Client: The target is a group 1 truncated hemoglobin from Steroidobacteraceae, one of a family of small heme proteins; the sequence may be one domain of it.
Target sequence: MNIRKLSRTLLAATLLFAGAVAHAEESLYAQIGGEPKLRASVDKLVEIMLVDERINFTFAETDLAKFKGLLYDQICELTGGPCKYTGRDMIESHKKLNTTNEQFNALAEDLYKAFDEVGVPYRLQNRVMALLAPMQPQVVDKVPLPK
The binder is a 94-residue minibinder.
Starting design: MKLKEAIEILENFEEYVEKKREELLKVLDFIAENEKNFEYLAEYSKDENFKKLMEKIKKLKEKLKKDEFDEEEIKRILRQFLIVIYKYKDYLEE

A model of the two together, with the target as the first chain:
Amino acid sequence: MNIRKLSRTLLAATLLFAGAVAHAEESLYAQIGGEPKLRASVDKLVEIMLVDERINFTFAETDLAKFKGLLYDQICELTGGPCKYTGRDMIESHKKLNTTNEQFNALAEDLYKAFDEVGVPYRLQNRVMALLAPMQPQVVDKVPLPK
Amino acid sequence: MKLKEAIEILENFEEYVEKKREELLKVLDFIAENEKNFEYLAEYSKDENFKKLMEKIKKLKEKLKKDEFDEEEIKRILRQFLIVIYKYKDYLEE
Repeated sequence: MNIRKLSRTLLAATLLFAGAVAHAEESLYAQIGGEPKLRASVDKLVEIMLVDERINFTFAETDLAKFKGLLYDQICELTGGPCKYTGRDMIESHKKLNTTNEQFNALAEDLYKAFDEVGVPYRLQNRVMALLAPMQPQVVDKVPLPK
Repeated sequence: MKLKEAIEILENFEEYVEKKREELLKVLDFIAENEKNFEYLAEYSKDENFKKLMEKIKKLKEKLKKDEFDEEEIKRILRQFLIVIYKYKDYLEE
């Protein structure tokens, strides 16, 4: 079986539909501006959170360069980019960053501000936040919702 | 109005205009009318400031009716609400 010959046939069929789906949704990573925009967003977030008295004290012992890299990789992977998040212990990462609901909410607000300042459209900011926010309950407290 | 429809309106709010003002008021009414359902979520999430957020939403609704609002204030309150909703969206029932 020659998979490359099958791939050429599938590629030809895909190209025939390229015009119809030329405006199909790119990955969210690409839509927010890829590596340059996402790195600028993470850099701006660190600037904002370091002056945010609600959470800045939780970063006193944090390696900020490592934090930026891990957060970039996390958002990049979650939004369909080419990155791989390597911070595998969500509980340990949460303890080093923010552990309370209020501190997490403040960091999320600062991320929104960072996206604003670097020019990520409001609708796309919400799509990114919709992917990130669900991760917080998994590391803080899992409580069944009543029916 | 359903919760999914309300969230979609809030997610796509980019700029306040007269047409969007009426639509936003309908969503804020929906949220306020269902406060107990959202408070229940906050109780299980241990999100201590959710009650204050609901008060901000009610106040924002009154400001919008009186045409006494700041677009940055609107965006800030909507984002605070969306953050809470997104944290628990997999636990929300339609």
How does it sit on the target?

Consultant: All structures and outcomes here are computed, not measured, so whether any of these designs really binds is unknown. In the model, three parts of the binder meet the target. Helix 1 lies by target residues Y122 and N126, where L10 and E11 make hydrogen bonds through their backbones. The end of helix 2 and the loop after it cover two areas: Y40, L41 and Y44 rest on the target's tail, V143 to P146, while S45, K46 and D47 reach N101 and N105. Helix 4 supplies the broadest contact. Its R79 pairs with D116, I83 sits among A108, E109 and Y112, Y86 covers M129 and A130, and K87 lies along F104, A133 and Q136.

Client: Start with N49E. N49 opens helix 3 and makes only marginal contact with the target's E102. Does this replacement compromise recognition of the target?

Consultant: No, recognition is predicted to be about the same, so the starting design remains the running best. The new E49 makes fuller contact with E102, but both side chains are negative. My inference is that the extra contact is offset by that repulsion.

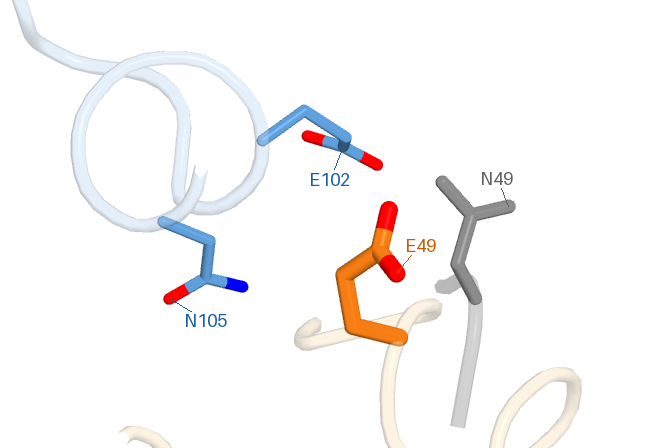
N49E, with the old side chain in gray, the new one in orange and target residues E102 and N105 in blue. These views use one predicted model apiece and draw its polar contacts as dashes; the text goes by what most predictions agree on, which may be fewer bonds.

Client: Next, D47E, in the loop after helix 2. D47 hydrogen-bonds to the target's N105. Is the longer acid worth it for the binder?

Consultant: Probably, yes. A gain in binding is predicted, and the variant with E47 becomes the running best. E47 keeps the hydrogen bond to N105 and also lies against the target's N101. The charge is unchanged, so the likely benefit is reach: one more carbon lets the side chain touch both asparagines.

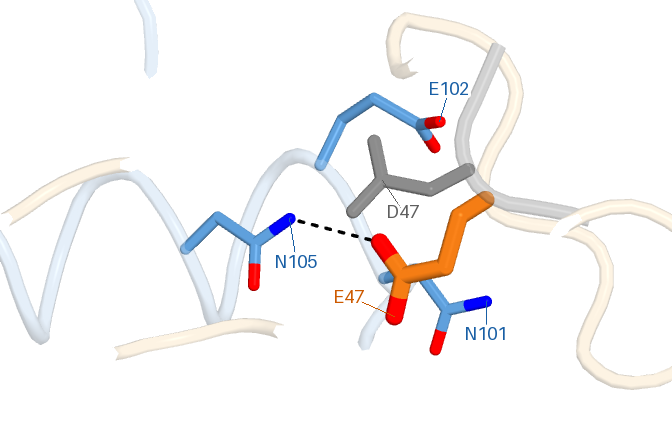
D47E, shown with target residues N101, E102 and N105.

Client: On that design, take R79K in helix 4. R79 lies against the target's Y112 and Y122, forms a salt bridge with D116 and hydrogen-bonds to Q125. How does the replacement change affinity for the target?

Consultant: It probably raises it; the variant is predicted to be better and becomes the running best. K79 keeps every one of those contacts: the two tyrosines, the salt bridge and the hydrogen bond. The contacts therefore show why lysine is acceptable, but not why it comes out ahead of arginine.

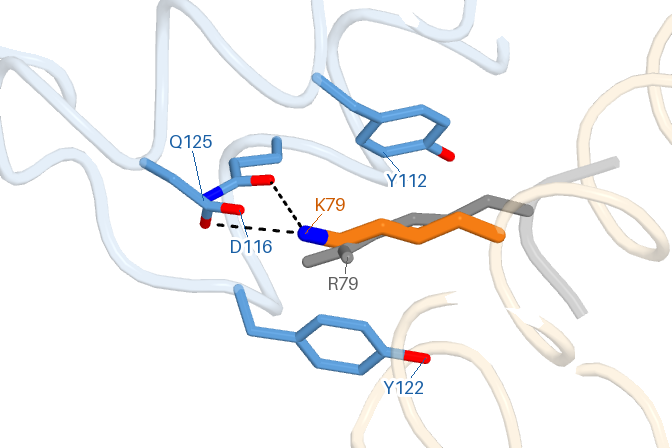
R79K, shown with target residues Y112, D116, Y122 and Q125.

Client: Now E11K, in helix 1. E11 rests against the target's N126 and hydrogen-bonds to it through its backbone. Does swapping the negative charge for a positive one compromise recognition?

Consultant: Yes, recognition is predicted to be compromised, and the running best stays as it was. K11 still touches N126, and the backbone hydrogen bond survives, so the listed contacts don't account for the loss. The reversed charge is the obvious suspect, though this variant alone can't confirm it.

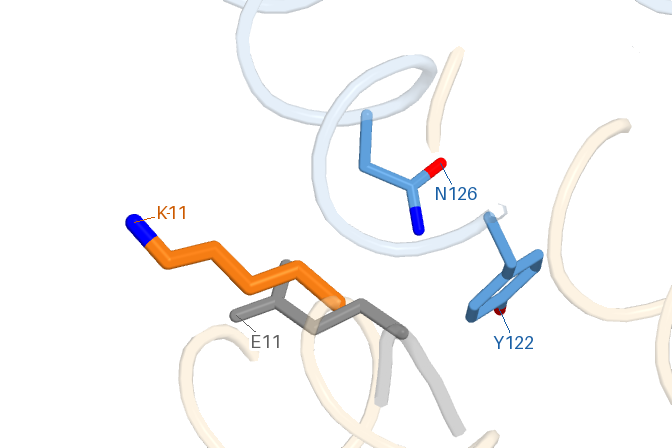
E11K, shown with target residues Y122 and N126.

Client: Consider K87N, near the end of helix 4. K87 stretches across the target's F104, A133, Q136 and P137, and hydrogen-bonds to N105 and Q136. Is a shorter, neutral side chain worth trying?

Consultant: Not for binding; no real change is expected, and the running best keeps K87. N87 retains the hydrogen bond to N105 and touches Q136, but gives up F104, A133 and P137. The likely reading is that the polar link to N105 makes up for much of the lost reach.

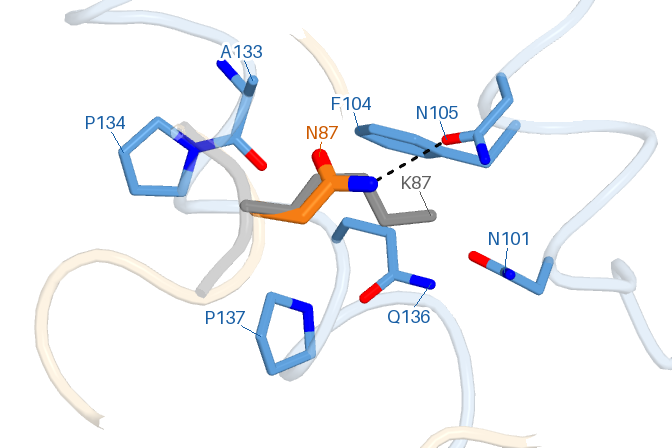
K87N, shown with target residues N101, F104, N105, A133, P134, Q136 and P137.

Client: Back to the loop for E47H. In the running best, E47 touches the target's N101 and hydrogen-bonds to N105. How does histidine there change affinity?

Consultant: It probably leaves it unchanged, so E47 is kept. H47 makes the same two contacts, with N101 and N105. Since both partners are neutral and polar, a side chain that reaches them and can hydrogen-bond seems to matter more than a negative charge.

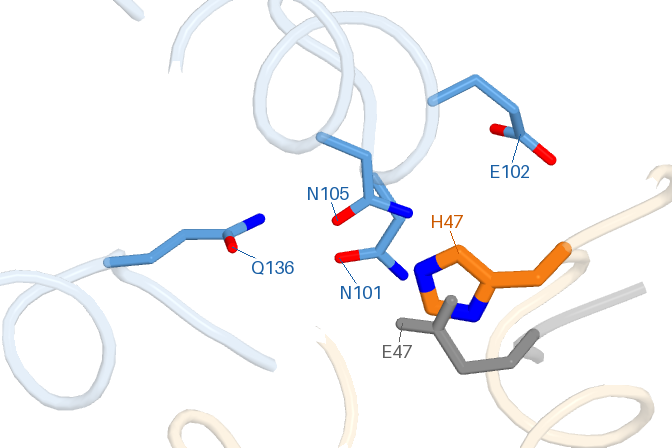
E47H, shown with target residues N101, E102, N105 and Q136.

Client: Then Y86G, in the middle of the helix 4 surface. Y86 lies over the target's N126, M129 and A130. Does glycine compromise recognition?

Consultant: Yes, severely, according to the prediction; the running best is unchanged. The model no longer places this binder reliably on the target, so there are no new contacts to describe. Glycine has no side chain, and the probable cause is the loss of the large aromatic surface that covered M129 and A130.

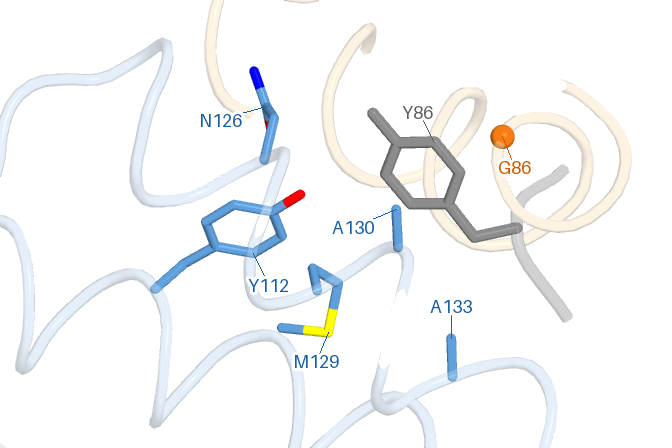
Y86G, with the variant laid onto the earlier design's pose and target residues Y112, N126, M129, A130 and A133 shown.

Client: Return to helix 1 for E11R. As before, E11 sits against the target's N126 and holds it with a backbone hydrogen bond. Is arginine worth it?

Consultant: Probably not; binding is predicted to fall, and E11 stays in the running best. R11 keeps both contacts with N126 but comes close to the target's R127, another positive charge. Together with the result for K11, this suggests that a positive side chain is a poor match for this spot.

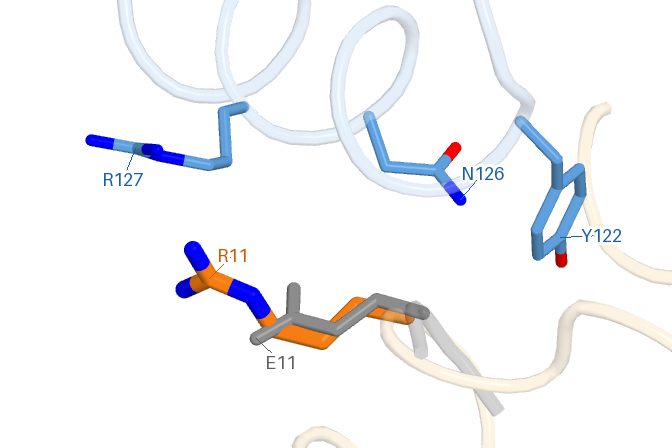
E11R, shown with target residues Y122, N126 and R127.

Client: Y40F is a small change in helix 2. Y40 touches V143 and P146 in the target's tail, and the replacement removes only its hydroxyl. How does that change affinity?

Consultant: It probably leaves it unchanged, and the running best retains Y40. F40 still rests on P146, though its contact with V143 is no longer seen. The aromatic ring is kept, which probably explains why so little changes; the hydroxyl doesn't appear to be essential.

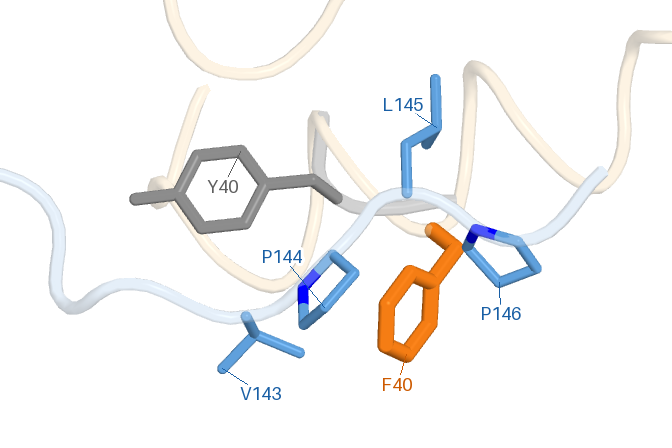
Y40F, with the old binder laid onto the new pose and target residues V143, P144, L145 and P146 shown.

Client: Y91V trims a larger side chain near the end of helix 4. Y91 sits against L145 in the target's tail. Does losing the ring compromise recognition?

Consultant: No, recognition is predicted to be unaffected, within the doubt of the modelling, so Y91 remains in the running best. V91 still touches L145. Both are nonpolar, and a small greasy side chain is probably enough for this contact.

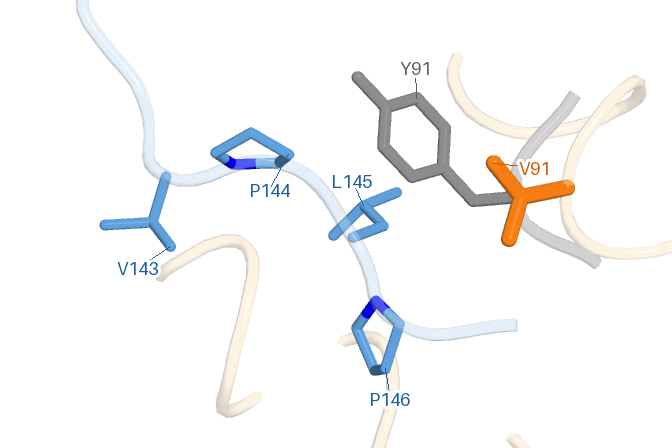
Y91V, shown with target residues V143, P144, L145 and P146.

Client: Now K46D, just after helix 2. In the running best, K46 hydrogen-bonds to the target's N101 through its backbone, with no side-chain contact seen. Is reversing its charge worth it?

Consultant: Probably, yes. A gain in binding is predicted, and the variant carrying D46 becomes the running best. D46 makes the same backbone hydrogen bond to N101. Elsewhere, the binder's Y86 now hydrogen-bonds to the backbone of the target's N126, which may contribute. Nothing in the direct contacts of residue 46 explains the gain.

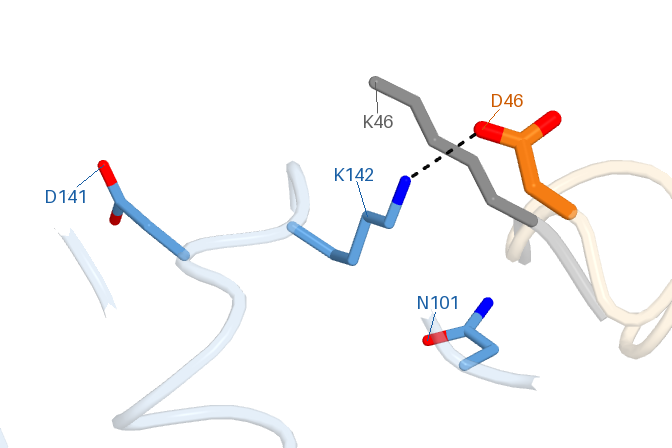
K46D, shown with target residues N101, D141 and K142.

Client: With that background changed, ask about Y86G again. Y86 now has its hydrogen bond to the backbone of the target's N126, along with contact to M129 and A130. How does glycine change affinity here?

Consultant: It probably lowers it, and by a large margin; the running best keeps Y86. Again the model finds no dependable placement for the variant, so its contacts can't be read. The same large loss in both backgrounds suggests that the tyrosine side chain is central to this interface.

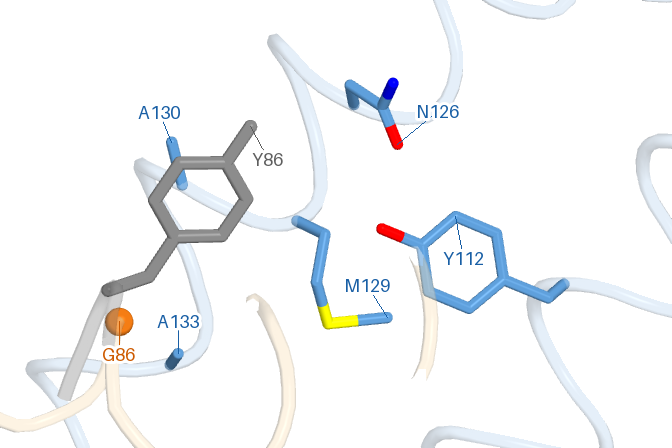
Y86G in the updated background, shown with target residues Y112, N126, M129, A130 and A133.

Client: E48R looks tempting on charge grounds. E48, in the loop, lies against the target's E102 with a like charge, while its backbone hydrogen-bonds to that same residue. Does arginine compromise recognition?

Consultant: No, but it isn't predicted to improve it either; the two are about level, and E48 stays in the running best. R48 keeps the backbone hydrogen bond and the contact with E102. The like-charge clash is gone, yet no salt bridge appears in its place, which may be why there is no clear gain.

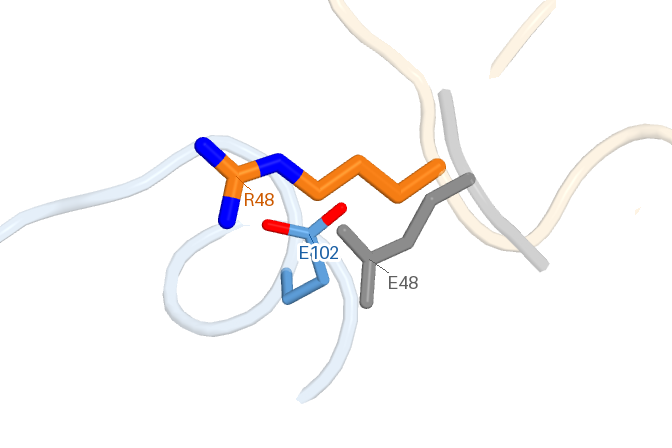
E48R, shown with target residue E102.

Client: F13A cuts a large aromatic side chain in helix 1 down to a methyl group. F13 touches the target's Y122. Is it worth it?

Consultant: Not for binding; no change is expected, so the running best still has F13. A13 remains in contact with Y122. The phenyl ring probably adds little at this edge, where other binder residues also meet Y122.

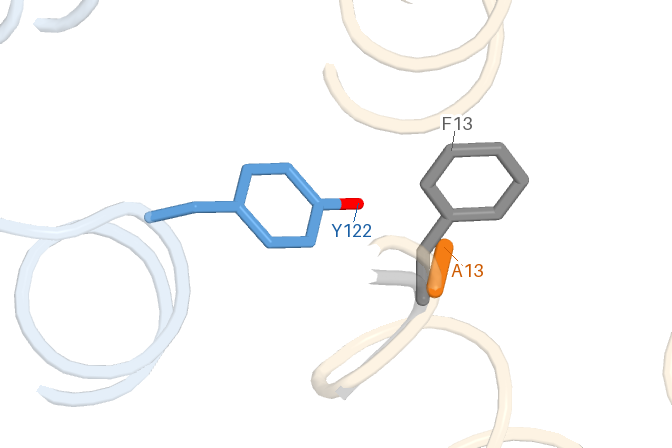
F13A, shown with target residue Y122.

Client: K79L returns to helix 4. K79 lies against the target's Y112 and Y122, forms a salt bridge with D116 and hydrogen-bonds to Q125. Leucine is of similar size but has no charge. How does it change affinity?

Consultant: It probably lowers it, and by a lot; K79 stays in the running best. L79 still touches both tyrosines but loses the salt bridge and the hydrogen bond. The binder's L10 also loses its backbone hydrogen bond to Y122. The likely reason is that a nonpolar side chain can't satisfy D116 and Q125.

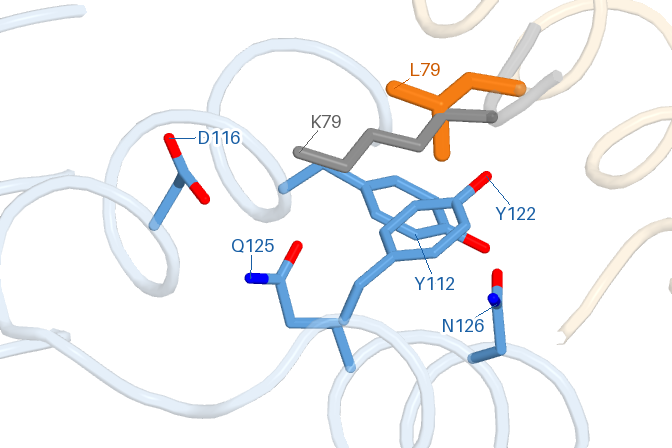
K79L, shown with target residues Y112, D116, Y122, Q125 and N126.

Client: And D46N, which keeps the shape of D46 but removes its charge. D46 meets the target's N101 through a backbone hydrogen bond. Does this compromise recognition?

Consultant: No, recognition is predicted to be essentially unaffected, and the running best keeps D46. N46 makes the same backbone hydrogen bond. A negative charge therefore seems unnecessary here, and the earlier gain may owe more to removing lysine than to adding an acid.

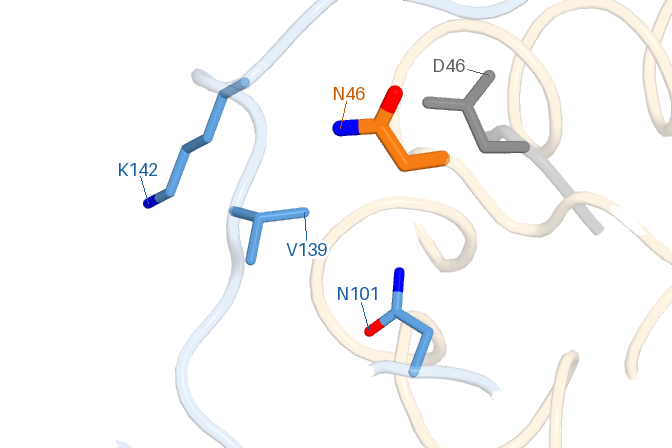
D46N, shown with target residues N101, V139 and K142.

Client: Which design stands as the overall best?

Consultant: The one carrying D47E, R79K and K46D, which is predicted to be far better than the starting design.
Final design: MKLKEAIEILENFEEYVEKKREELLKVLDFIAENEKNFEYLAEYSDEENFKKLMEKIKKLKEKLKKDEFDEEEIKRILKQFLIVIYKYKDYLEE

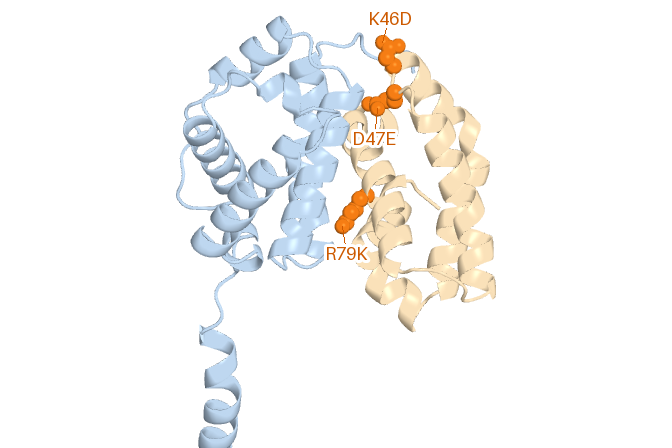
The whole final complex, with the target in pale blue, the binder in pale orange and the side chains that differ from the start as orange spheres.

Client: So what does this target want from a binder?

Consultant: The predictions favor building around helix 4. Position 86 needs a large aromatic side chain over M129 and A130; glycine fails there in both backgrounds, though no other aromatic was tried. Position 79 needs a positive charge for D116 that can also hydrogen-bond to Q125. Lysine is preferred to arginine, for reasons the contacts don't show, and leucine is to be avoided. I83, between these two, fills a largely nonpolar pocket in the model, but no replacement tests it.

In the loop, position 47 favors a polar side chain long enough to reach both N101 and N105: glutamate is predicted to beat aspartate, and histidine does about as well as glutamate. At position 46, aspartate or asparagine is favored over lysine, while the backbone holds N101 in every case.

On helix 1, position 11 is best kept as glutamate, since both positive replacements are predicted to weaken binding near R127.

Other positions look more forgiving. At 87, a side chain that can hydrogen-bond to N105 suffices. Against the tail, 40 accepts either tyrosine or phenylalanine, and 91 needs only a nonpolar contact. Positions 13, 48 and 49 tolerate the single replacements tried, so effort there is less likely to pay. More contact isn't a gain in itself: what the predictions reward is matching charge at D116, aromatic cover at M129 and A130, and polar reach at N101 and N105.